A binder at this site on a luciferase domain-containing protein from Streptomycetaceae faces a mixed surface. Nonpolar side chains on the target's helices need covering, yet they lie among polar and charged groups that are costly to take out of water without a partner.

Target sequence: MNAARRAMEQLQTWPDLTGAPASCGTGLALQVDQCEIVHFHDDRSADLHLTVLAIRHLAAELERSTAIRVLSSSPWVTVRLDCATDADVLLSLTSVALQAHSARSGTGSSPQPPCNLHRVTIRKGQGG

Starting minibinder, 64 residues: SKFLEQIKKVLEKNIKDKKTRKWLMDIYKSFYEDYFEEYGPDLTFYIPTKDKEKKSYVIIRASN

Co-folded model of the target and the binder:
């Protein structure tokens, strides 16, 4: 089972996450109360909506990972999904994103920012 | 803290790669240390597990 499919299947067992066509037009989104948390565009990566605040708090840790791409001013990170360890990373960070979004539940009037589709090319990193 | 100890135990049981476990602990610790000032009074994490008998995750909570 590839890492993206494993992650997608596991996340669908989590309470409150539901699947829908991604708003970007490509792939599957997992969402809570119509707030998209994860986009799966293909089998090689996923976009995770960590929020700008969480990215700022975790900047040093995110910089140390070769599997995660952070863009300036984007609230999404792109996570490479080449192996089972990458899926574990995505699942664990999704928990952080959910917590960051629950703190922001009163700000639903803002438009959802675009994901990183077509903005990130995942470089060959650590892998098998 | 008791919250971080619980997370550590779940990660040790379910994620085999030691470098990844350490990195994730750094993530959770950094988020936890700033959390109650920035994100409110309750913190809930879903930690993935390999135990198919349950929901493939464990819930770990802390409150301020």
């Amino acid at each position: 089972m590839n890492a993206a499919r494993r992650a997608m299947e596991q996340l669908q067992t989590w309470p409150d996450l539901t699947g829908a066509p991604a708003s970007c037009g490509t792939g599957l989104a997992l969402q809570v109360d119509q707030c998209e948390i994860v986009h799966f565009h293909d089998d090689r990566s996923a976009d995770l909506h960590l929020t700008v605040l969480a990215i700022r708090h975790l900047a040093a840790e995110l910089e140390r990972s070769t599997a995660i791409r952070v863009l300036s001013s984007s609230p999404w990170v792109t996570v490479r999904l080449d192996c089972a360890t990458d899926a574990d990373v995505l699942l664990s960070l999704t928990s952080v994103a959910l917590q960051a979004h629950s703190a922001r539940s009163g700000t639903g009037s803002s438009p959802q920012p675009p994901c990183n589709l077509h903005r990130v090319t995942i470089r060959k990193g650590q892998g098998g | 803290s008791k919250f971080l100890e619980q997370i550590k135990k779940v990660l040790e049981k379910n994620i085999k790669d030691k470098k990844t476990r350490k990195w994730l602990m750094d993530i959770y610790k950094s988020f936890y240390e700033d959390y109650f000032e920035e994100y409110g009074p309750d913190l809930t994490f879903y930690i993935p597990t390999k135990d198919k008998e349950k929901k493939s995750y464990v819930i770990i909570r802390a409150s301020n």

In the starting design, the binder's second helix laid Trp23, Ile27 and Phe31 against a patch that included target Leu58, Leu62, Leu93 and Val96. The binder's first strand, residues 44 to 48, ran past target Gln99 and Ser95, hydrogen bonding to both through its backbone.

Each mutant was made from, and compared with, the best binder so far, called the incumbent. All structures and outcomes are model predictions, and none was tested experimentally.

## Mutant 1: Asp34 to Tyr, Tyr57 to Met

This variant was predicted to bind about as well as the incumbent. Tyr34, in the second helix, touched target His57 without the aspartate's hydrogen bond. Met57, in the second strand, kept target Trp14 but lost Pro15. These losses appeared tolerable, and the starting design stayed.

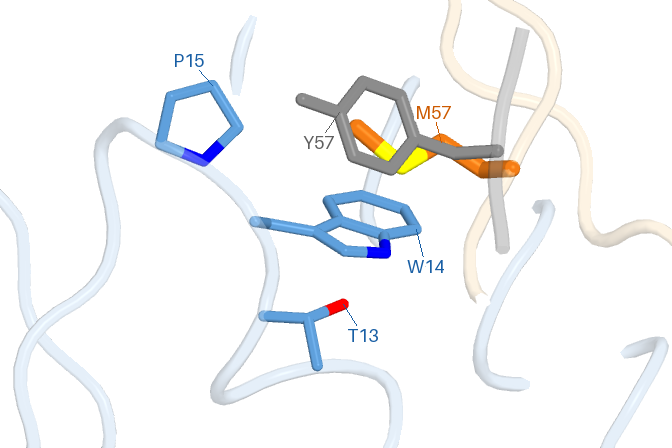
Tyr57 to Met near target Thr13, Trp14 and Pro15, with the old side chain gray, the new one orange and target residues blue. Throughout, dashed lines are the polar contacts of just the one model drawn; the text follows the consensus of the predictions, so the two can differ.

## Mutant 2: Tyr39 to His, Thr49 to Asn

Against the incumbent, the pair came out equivalent in predicted binding and was not kept. Tyr39, late in the second helix, had reached target Leu53, His57, Ala100 and Ala103, whereas histidine reached only Ala103. Loop residue 49 lost a marginal contact with target Gln10. A new salt bridge from binder Lys50 to target Asp88 may have compensated.

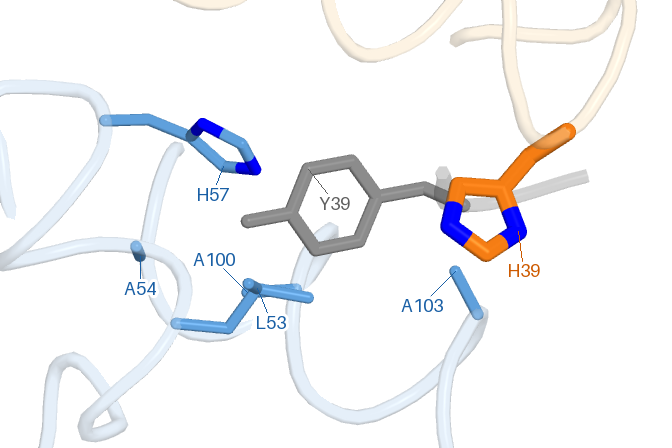
Tyr39 to His near target Leu53, Ala54, His57, Ala100 and Ala103.

## Mutant 3: Lys19 to His, Tyr28 to His

With these edits, the modelled binder performed like the incumbent, which remained. Neither residue at position 19 engaged the target. Tyr28 had hydrogen bonded to the backbone of target Ser92 and rested on Val96, while the shorter histidine only grazed them, suggesting that these contacts were dispensable.

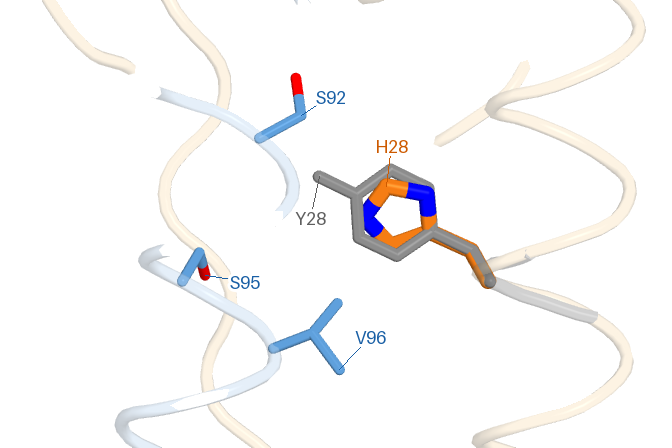
Tyr28 to His near target Ser92, Ser95 and Val96.

## Mutant 4: Asp42 to Phe, Pro48 to Phe

Set against the incumbent, this variant's predicted binding was far inferior, and it was discarded. Loop residue Asp42 had made a backbone hydrogen bond to target Gln99, and Pro48 had sat against target Leu91. The mutant could not be placed reliably on the target. Two bulky rings may have crowded the site or distorted the strand, but neither could be blamed individually.

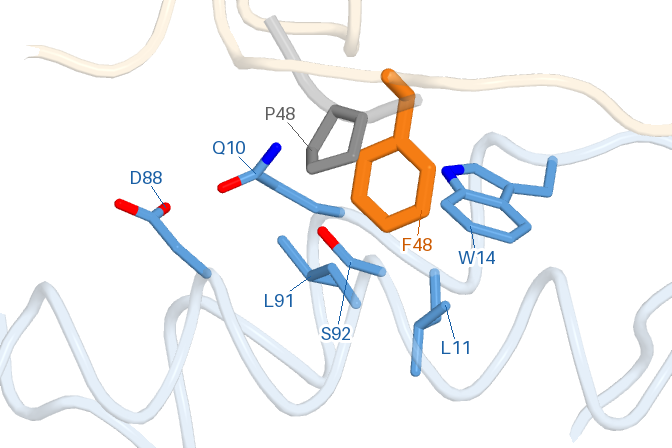
Pro48 to Phe, laid onto the earlier design's pose, near target Gln10, Leu11, Trp14, Asp88, Leu91 and Ser92.

## Mutant 5: Asp42 to Lys

This edit was predicted to be neutral for binding and was not kept. The backbone hydrogen bond to target Gln99 dwindled to a faint contact. Apparently neither that bond nor the negative charge was essential.

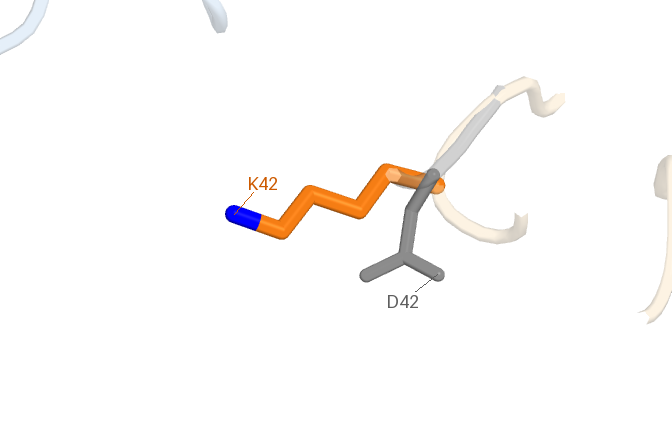
Asp42 to Lys, with no target residue close enough to be drawn.

## Mutant 6: Asp17 to Arg

The arginine variant was expected to bind about as well as the incumbent. The longer side chain reached from its loop to lie against target Thr85, which aspartate had only brushed. This peripheral contact brought no evident benefit, and the incumbent stood.

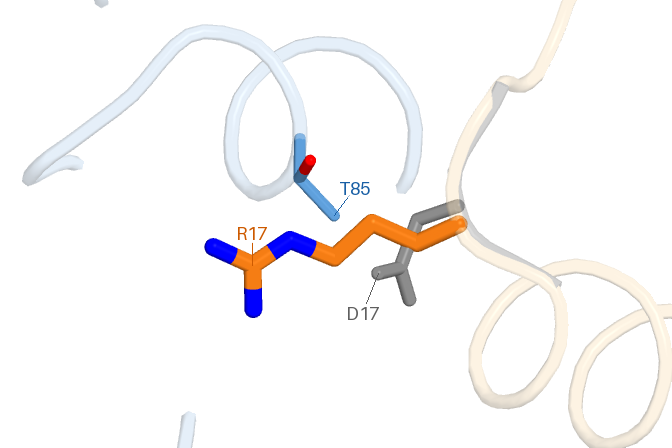
Asp17 to Arg near target Thr85.

## Mutant 7: Glu38 to Asp, Tyr39 to Asn

Compared with the incumbent, this mutant was computed to be equivalent and was not adopted. Both shorter side chains withdrew from the target, and binder Asp34 lost its hydrogen bond to target His57. The end of the second helix evidently contributed little in this design.

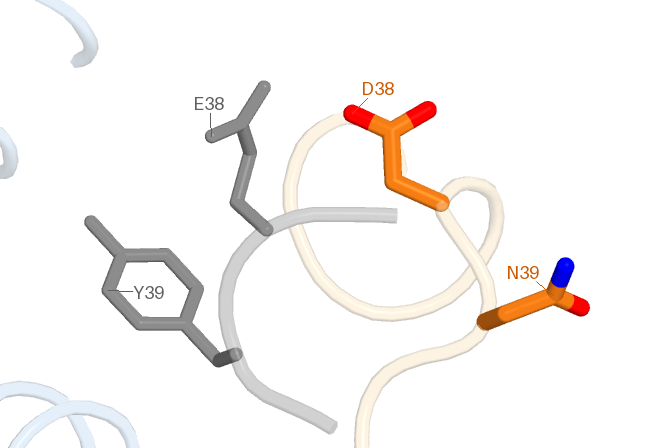
Glu38 to Asp and Tyr39 to Asn, with the old binder laid onto the new pose and no target residue close enough to be drawn.

## Mutant 8: Thr44 to Gln, Tyr46 to Arg

With this pair, the binder was predicted to outperform the incumbent by a wide margin, and it became the new incumbent. Gln44 preserved the strand's backbone hydrogen bond to target Gln99. Tyr46 had lain against target Trp14, Pro15 and Leu98. Arginine gave up the last two, kept Trp14 and the backbone bond to target Ser95, and added a salt bridge to target Asp16.

Arginine suits such a spot because it can lie along an aromatic ring while its charged tip reaches a carboxylate. That was a plausible source of the gain, although the edits were not separated. Elsewhere, binder Pro48 gained contact with target Asp88, and binder Tyr28 lost its bond to target Ser92.

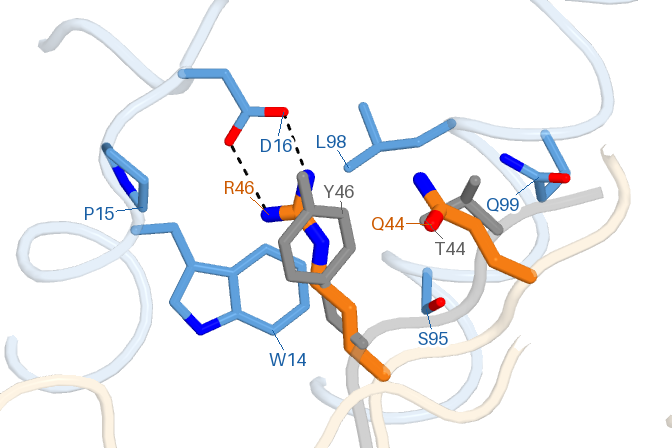
Tyr46 to Arg and Thr44 to Gln near target Trp14, Pro15, Asp16, Ser95, Leu98 and Gln99.

## Mutant 9: Ser30 to Lys, Tyr57 to Arg

Set against the incumbent, this variant was inferior in predicted binding and was dropped. Lys30 spread over target His57, Leu58 and Glu61 but lacked serine's hydrogen bond to Glu61, and no salt bridge replaced it. Arg57 touched target Trp14, as tyrosine had. The lost bond may have mattered, though either edit could have been responsible.

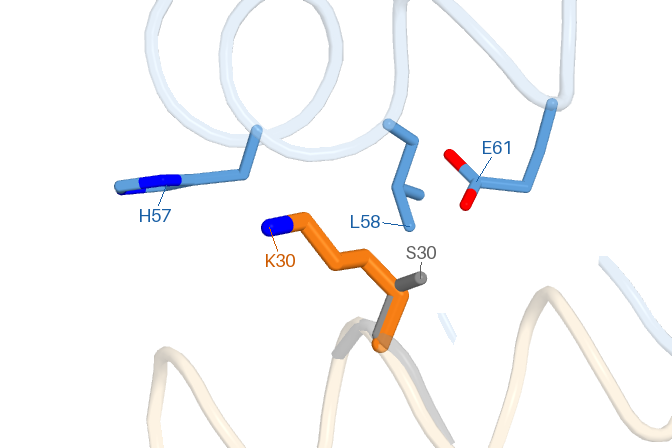
Ser30 to Lys near target His57, Leu58 and Glu61.

## Mutant 10: Ser30 to Thr, Tyr39 to Phe

Together, these edits were predicted to benefit binding, and both were carried forward. Thr30 retained the hydrogen bond to target Glu61 and, with an extra methyl group, added packing against it and target Leu58. Tyr39 had by now shifted toward target Gln99, Ser102 and Ala103. Phenylalanine kept those contacts without tyrosine's hydrogen bonds to the target backbone. Threonine offered the more visible explanation, but was not tried alone.

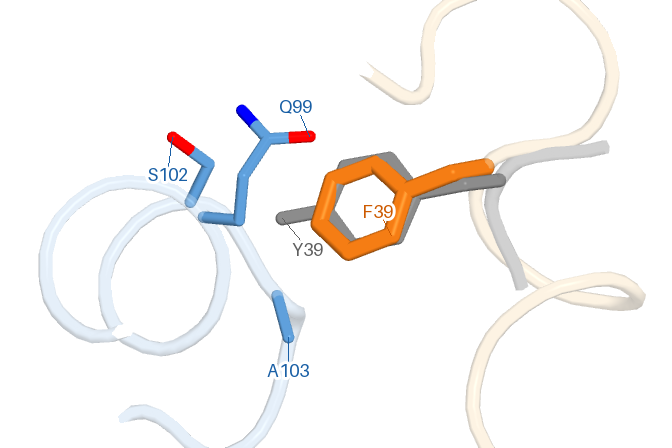
Tyr39 to Phe near target Gln99, Ser102 and Ala103.

## Mutant 11: Leu43 to Ile

The isoleucine variant was predicted to bind worse than the incumbent and was set aside. Both isomers rested on target Gln99, so the contacts did not explain the loss. Branching nearer the backbone may have suited this loop less well.

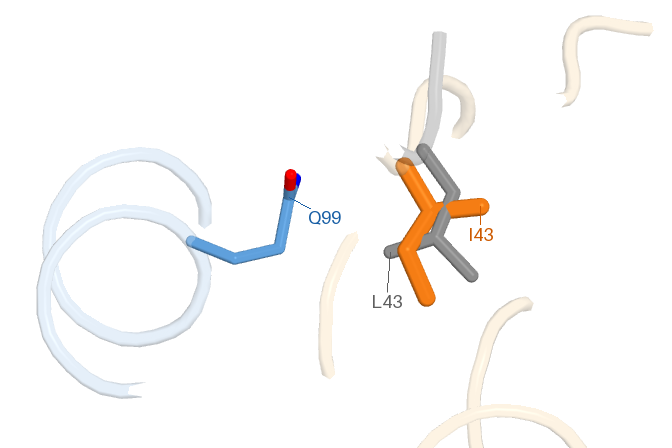
Leu43 to Ile near target Gln99.

## Mutant 12: Glu38 to Gly, Arg46 to Ala

Relative to the incumbent, predicted binding was far worse, and the pair was rejected. Glu38 had touched target Ala103 and hydrogen bonded to the backbone of target Arg104; glycine did neither. Ala46 kept target Trp14 and the backbone bond to Ser95 but could not reach Asp16. The missing salt bridge and a helix loosened by glycine could both have contributed.

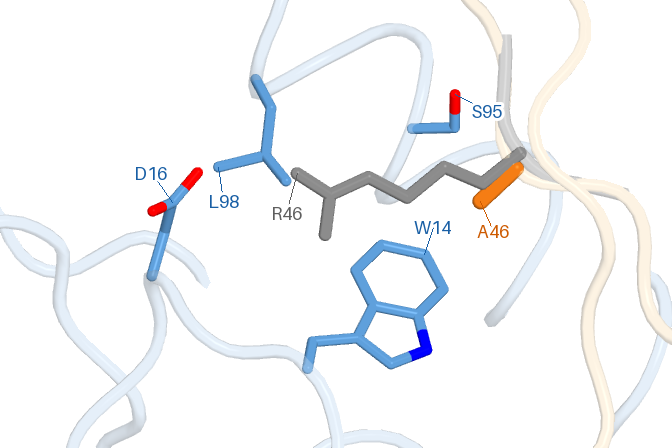
Arg46 to Ala near target Trp14, Asp16, Ser95 and Leu98.

## Mutant 13: Leu43 to Gln

With glutamine, the modelled binder underperformed the incumbent, so leucine stayed. The polar side chain scarcely met target Gln99. Since isoleucine had kept that contact and also fared worse, leucine's particular shape probably mattered more than the contact alone.

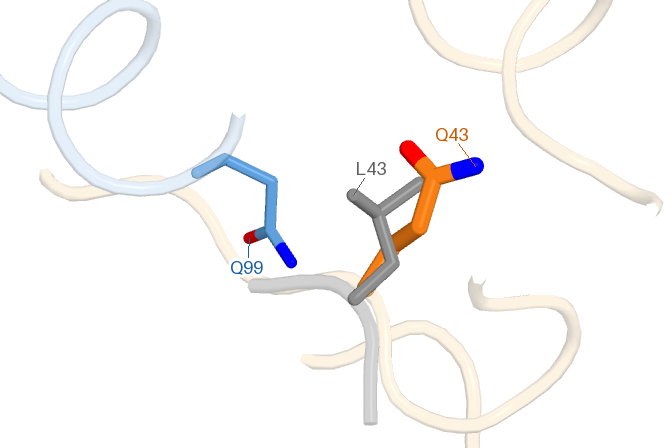
Leu43 to Gln near target Gln99.

## Mutant 14: Phe45 to His, Arg46 to His

This variant's computed binding was far inferior to the incumbent's, and it was abandoned. Phe45 had covered target Val96 and Gln99; histidine kept Val96, lost Gln99 and hydrogen bonded to target Ser95. His46 retained target Trp14 and the backbone bond but lacked the salt bridge to Asp16. The new hydrogen bond seemingly could not repay the combined loss of nonpolar cover and charge pairing.

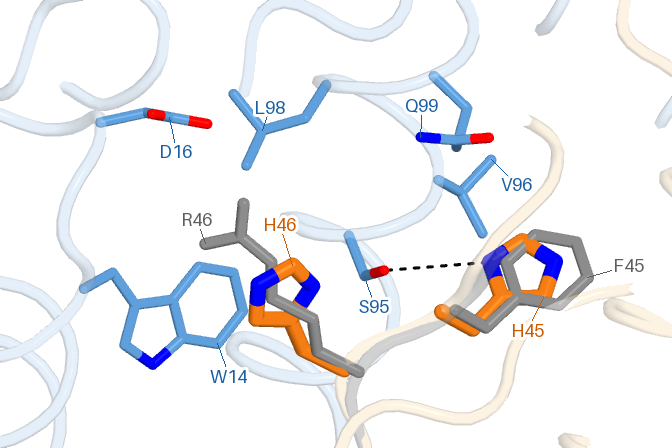
Phe45 to His and Arg46 to His near target Trp14, Asp16, Ser95, Val96, Leu98 and Gln99.

## Mutant 15: Glu38 to Pro

This edit was predicted to be detrimental and was not kept. Contacts with target Ala103 and Arg104 disappeared, as did the hydrogen bond from binder Asp34 to target His57. Proline lacks a backbone amide hydrogen and may have disturbed the helix, which could explain why aspartate had been tolerated here in an earlier design.

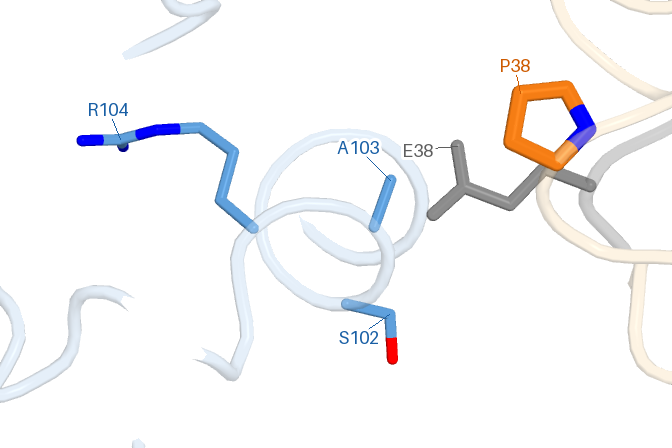
Glu38 to Pro near target Ser102, Ala103 and Arg104.

## Mutant 16: Phe39 to Trp

The tryptophan variant was expected to bind worse than the incumbent, so phenylalanine stayed. The larger ring kept target Gln99 and Ala103 and exchanged Ser102 for Ala100. Its bulk may have fitted poorly against these helical residues.

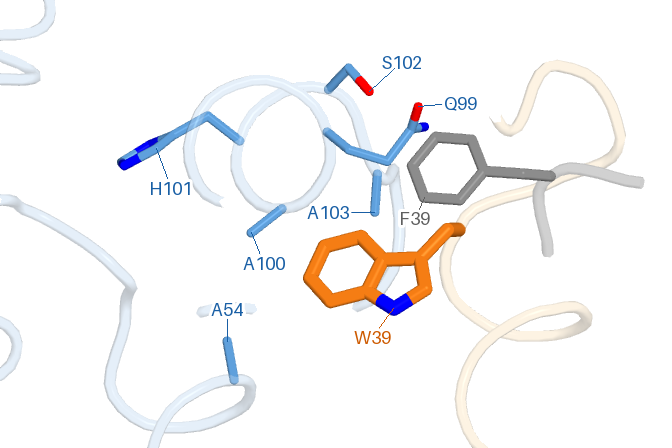
Phe39 to Trp near target Ala54, Gln99, Ala100, His101, Ser102 and Ala103.

## Mutant 17: Arg46 to Tyr, Ser63 to Ala

Against the incumbent, this mutant came out worse in predicted binding and was not retained. Tyr46 recovered target Pro15 and Leu98 but forfeited the salt bridge to Asp16. Loop position 63 had no lasting target contact in either form. With binder Gln44 still present, this was the clearest evidence that charge pairing at position 46 outweighed broader aromatic packing.

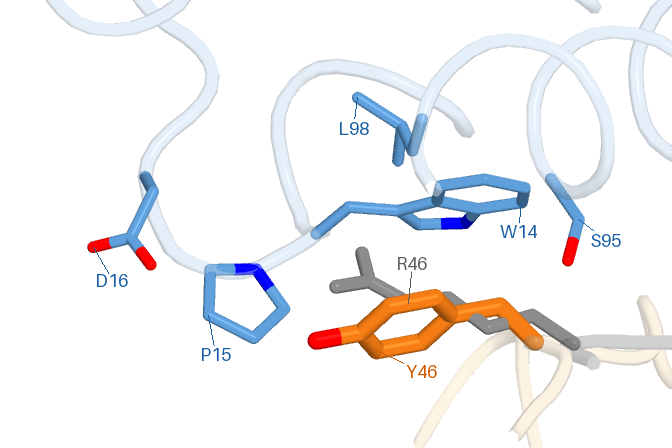
Arg46 to Tyr near target Trp14, Pro15, Asp16, Ser95 and Leu98.

## Mutant 18: Phe39 to Leu

With leucine, the binder was predicted to outperform the incumbent, and the edit was kept. Leu39 held target Gln99 and Ala103 but released Ser102. Binder Tyr35 gained contact with target Ala54, while binder Leu43 left target Gln99. Given the tryptophan result, a smaller nonpolar side chain may have let the helix settle more comfortably.

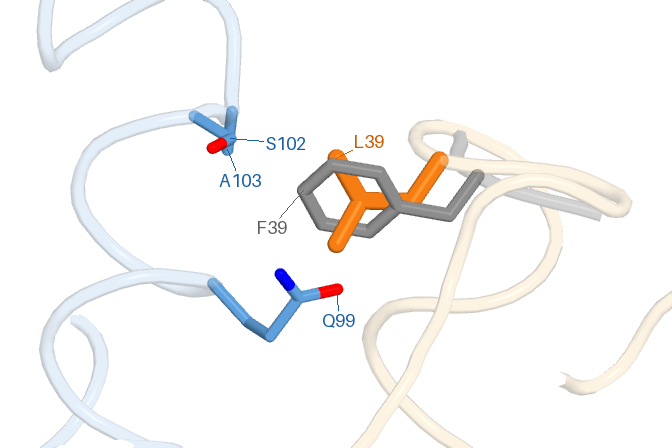
Phe39 to Leu near target Gln99, Ser102 and Ala103.

## The final design and the target's preferences

Mutant 18 was the best design overall. It carried Ser30 to Thr, Tyr39 to Leu, Thr44 to Gln and Tyr46 to Arg, and was predicted to bind far better than the starting design, with a confidently modelled interface.

Final sequence: SKFLEQIKKVLEKNIKDKKTRKWLMDIYKTFYEDYFEELGPDLQFRIPTKDKEKKSYVIIRASN

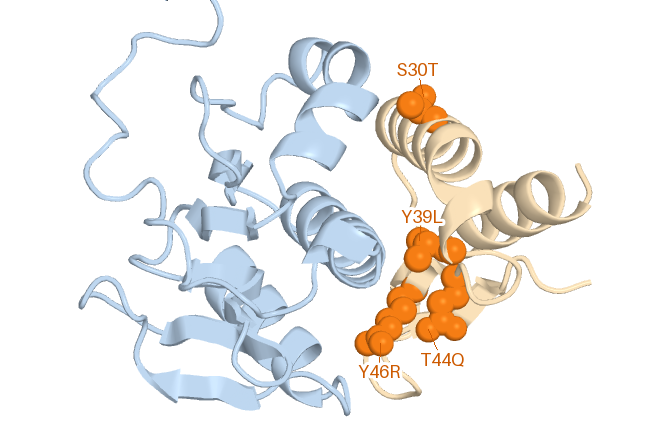
The whole final complex, with the target pale blue, the binder pale orange and side chains that differ from the start as orange spheres.

The predictions favored a nonpolar helical face with specific polar partners beside it. Binder Trp23, Ile27 and Phe31 covered the target's nonpolar patch, and binder Asp26 paired with target Arg64, although none of these was varied. On the strand, the favored arrangement had backbone hydrogen bonds from positions 44 and 46, phenylalanine at 45 over target Val96, and arginine at 46 spanning target Trp14 and Asp16. Every mutant that gave up this arginine was predicted to bind worse.

The predictions also favored a small hydroxyl side chain at binder position 30, facing target Glu61, and leucine over phenylalanine or tryptophan at 39, beside target Gln99 and Ala103. They argued against proline at 38, isoleucine or glutamine at 43, and phenylalanines at 42 and 48 together. Touching more target residues was no reliable guide to predicted binding; matching size and charge to the local surface appeared to matter more.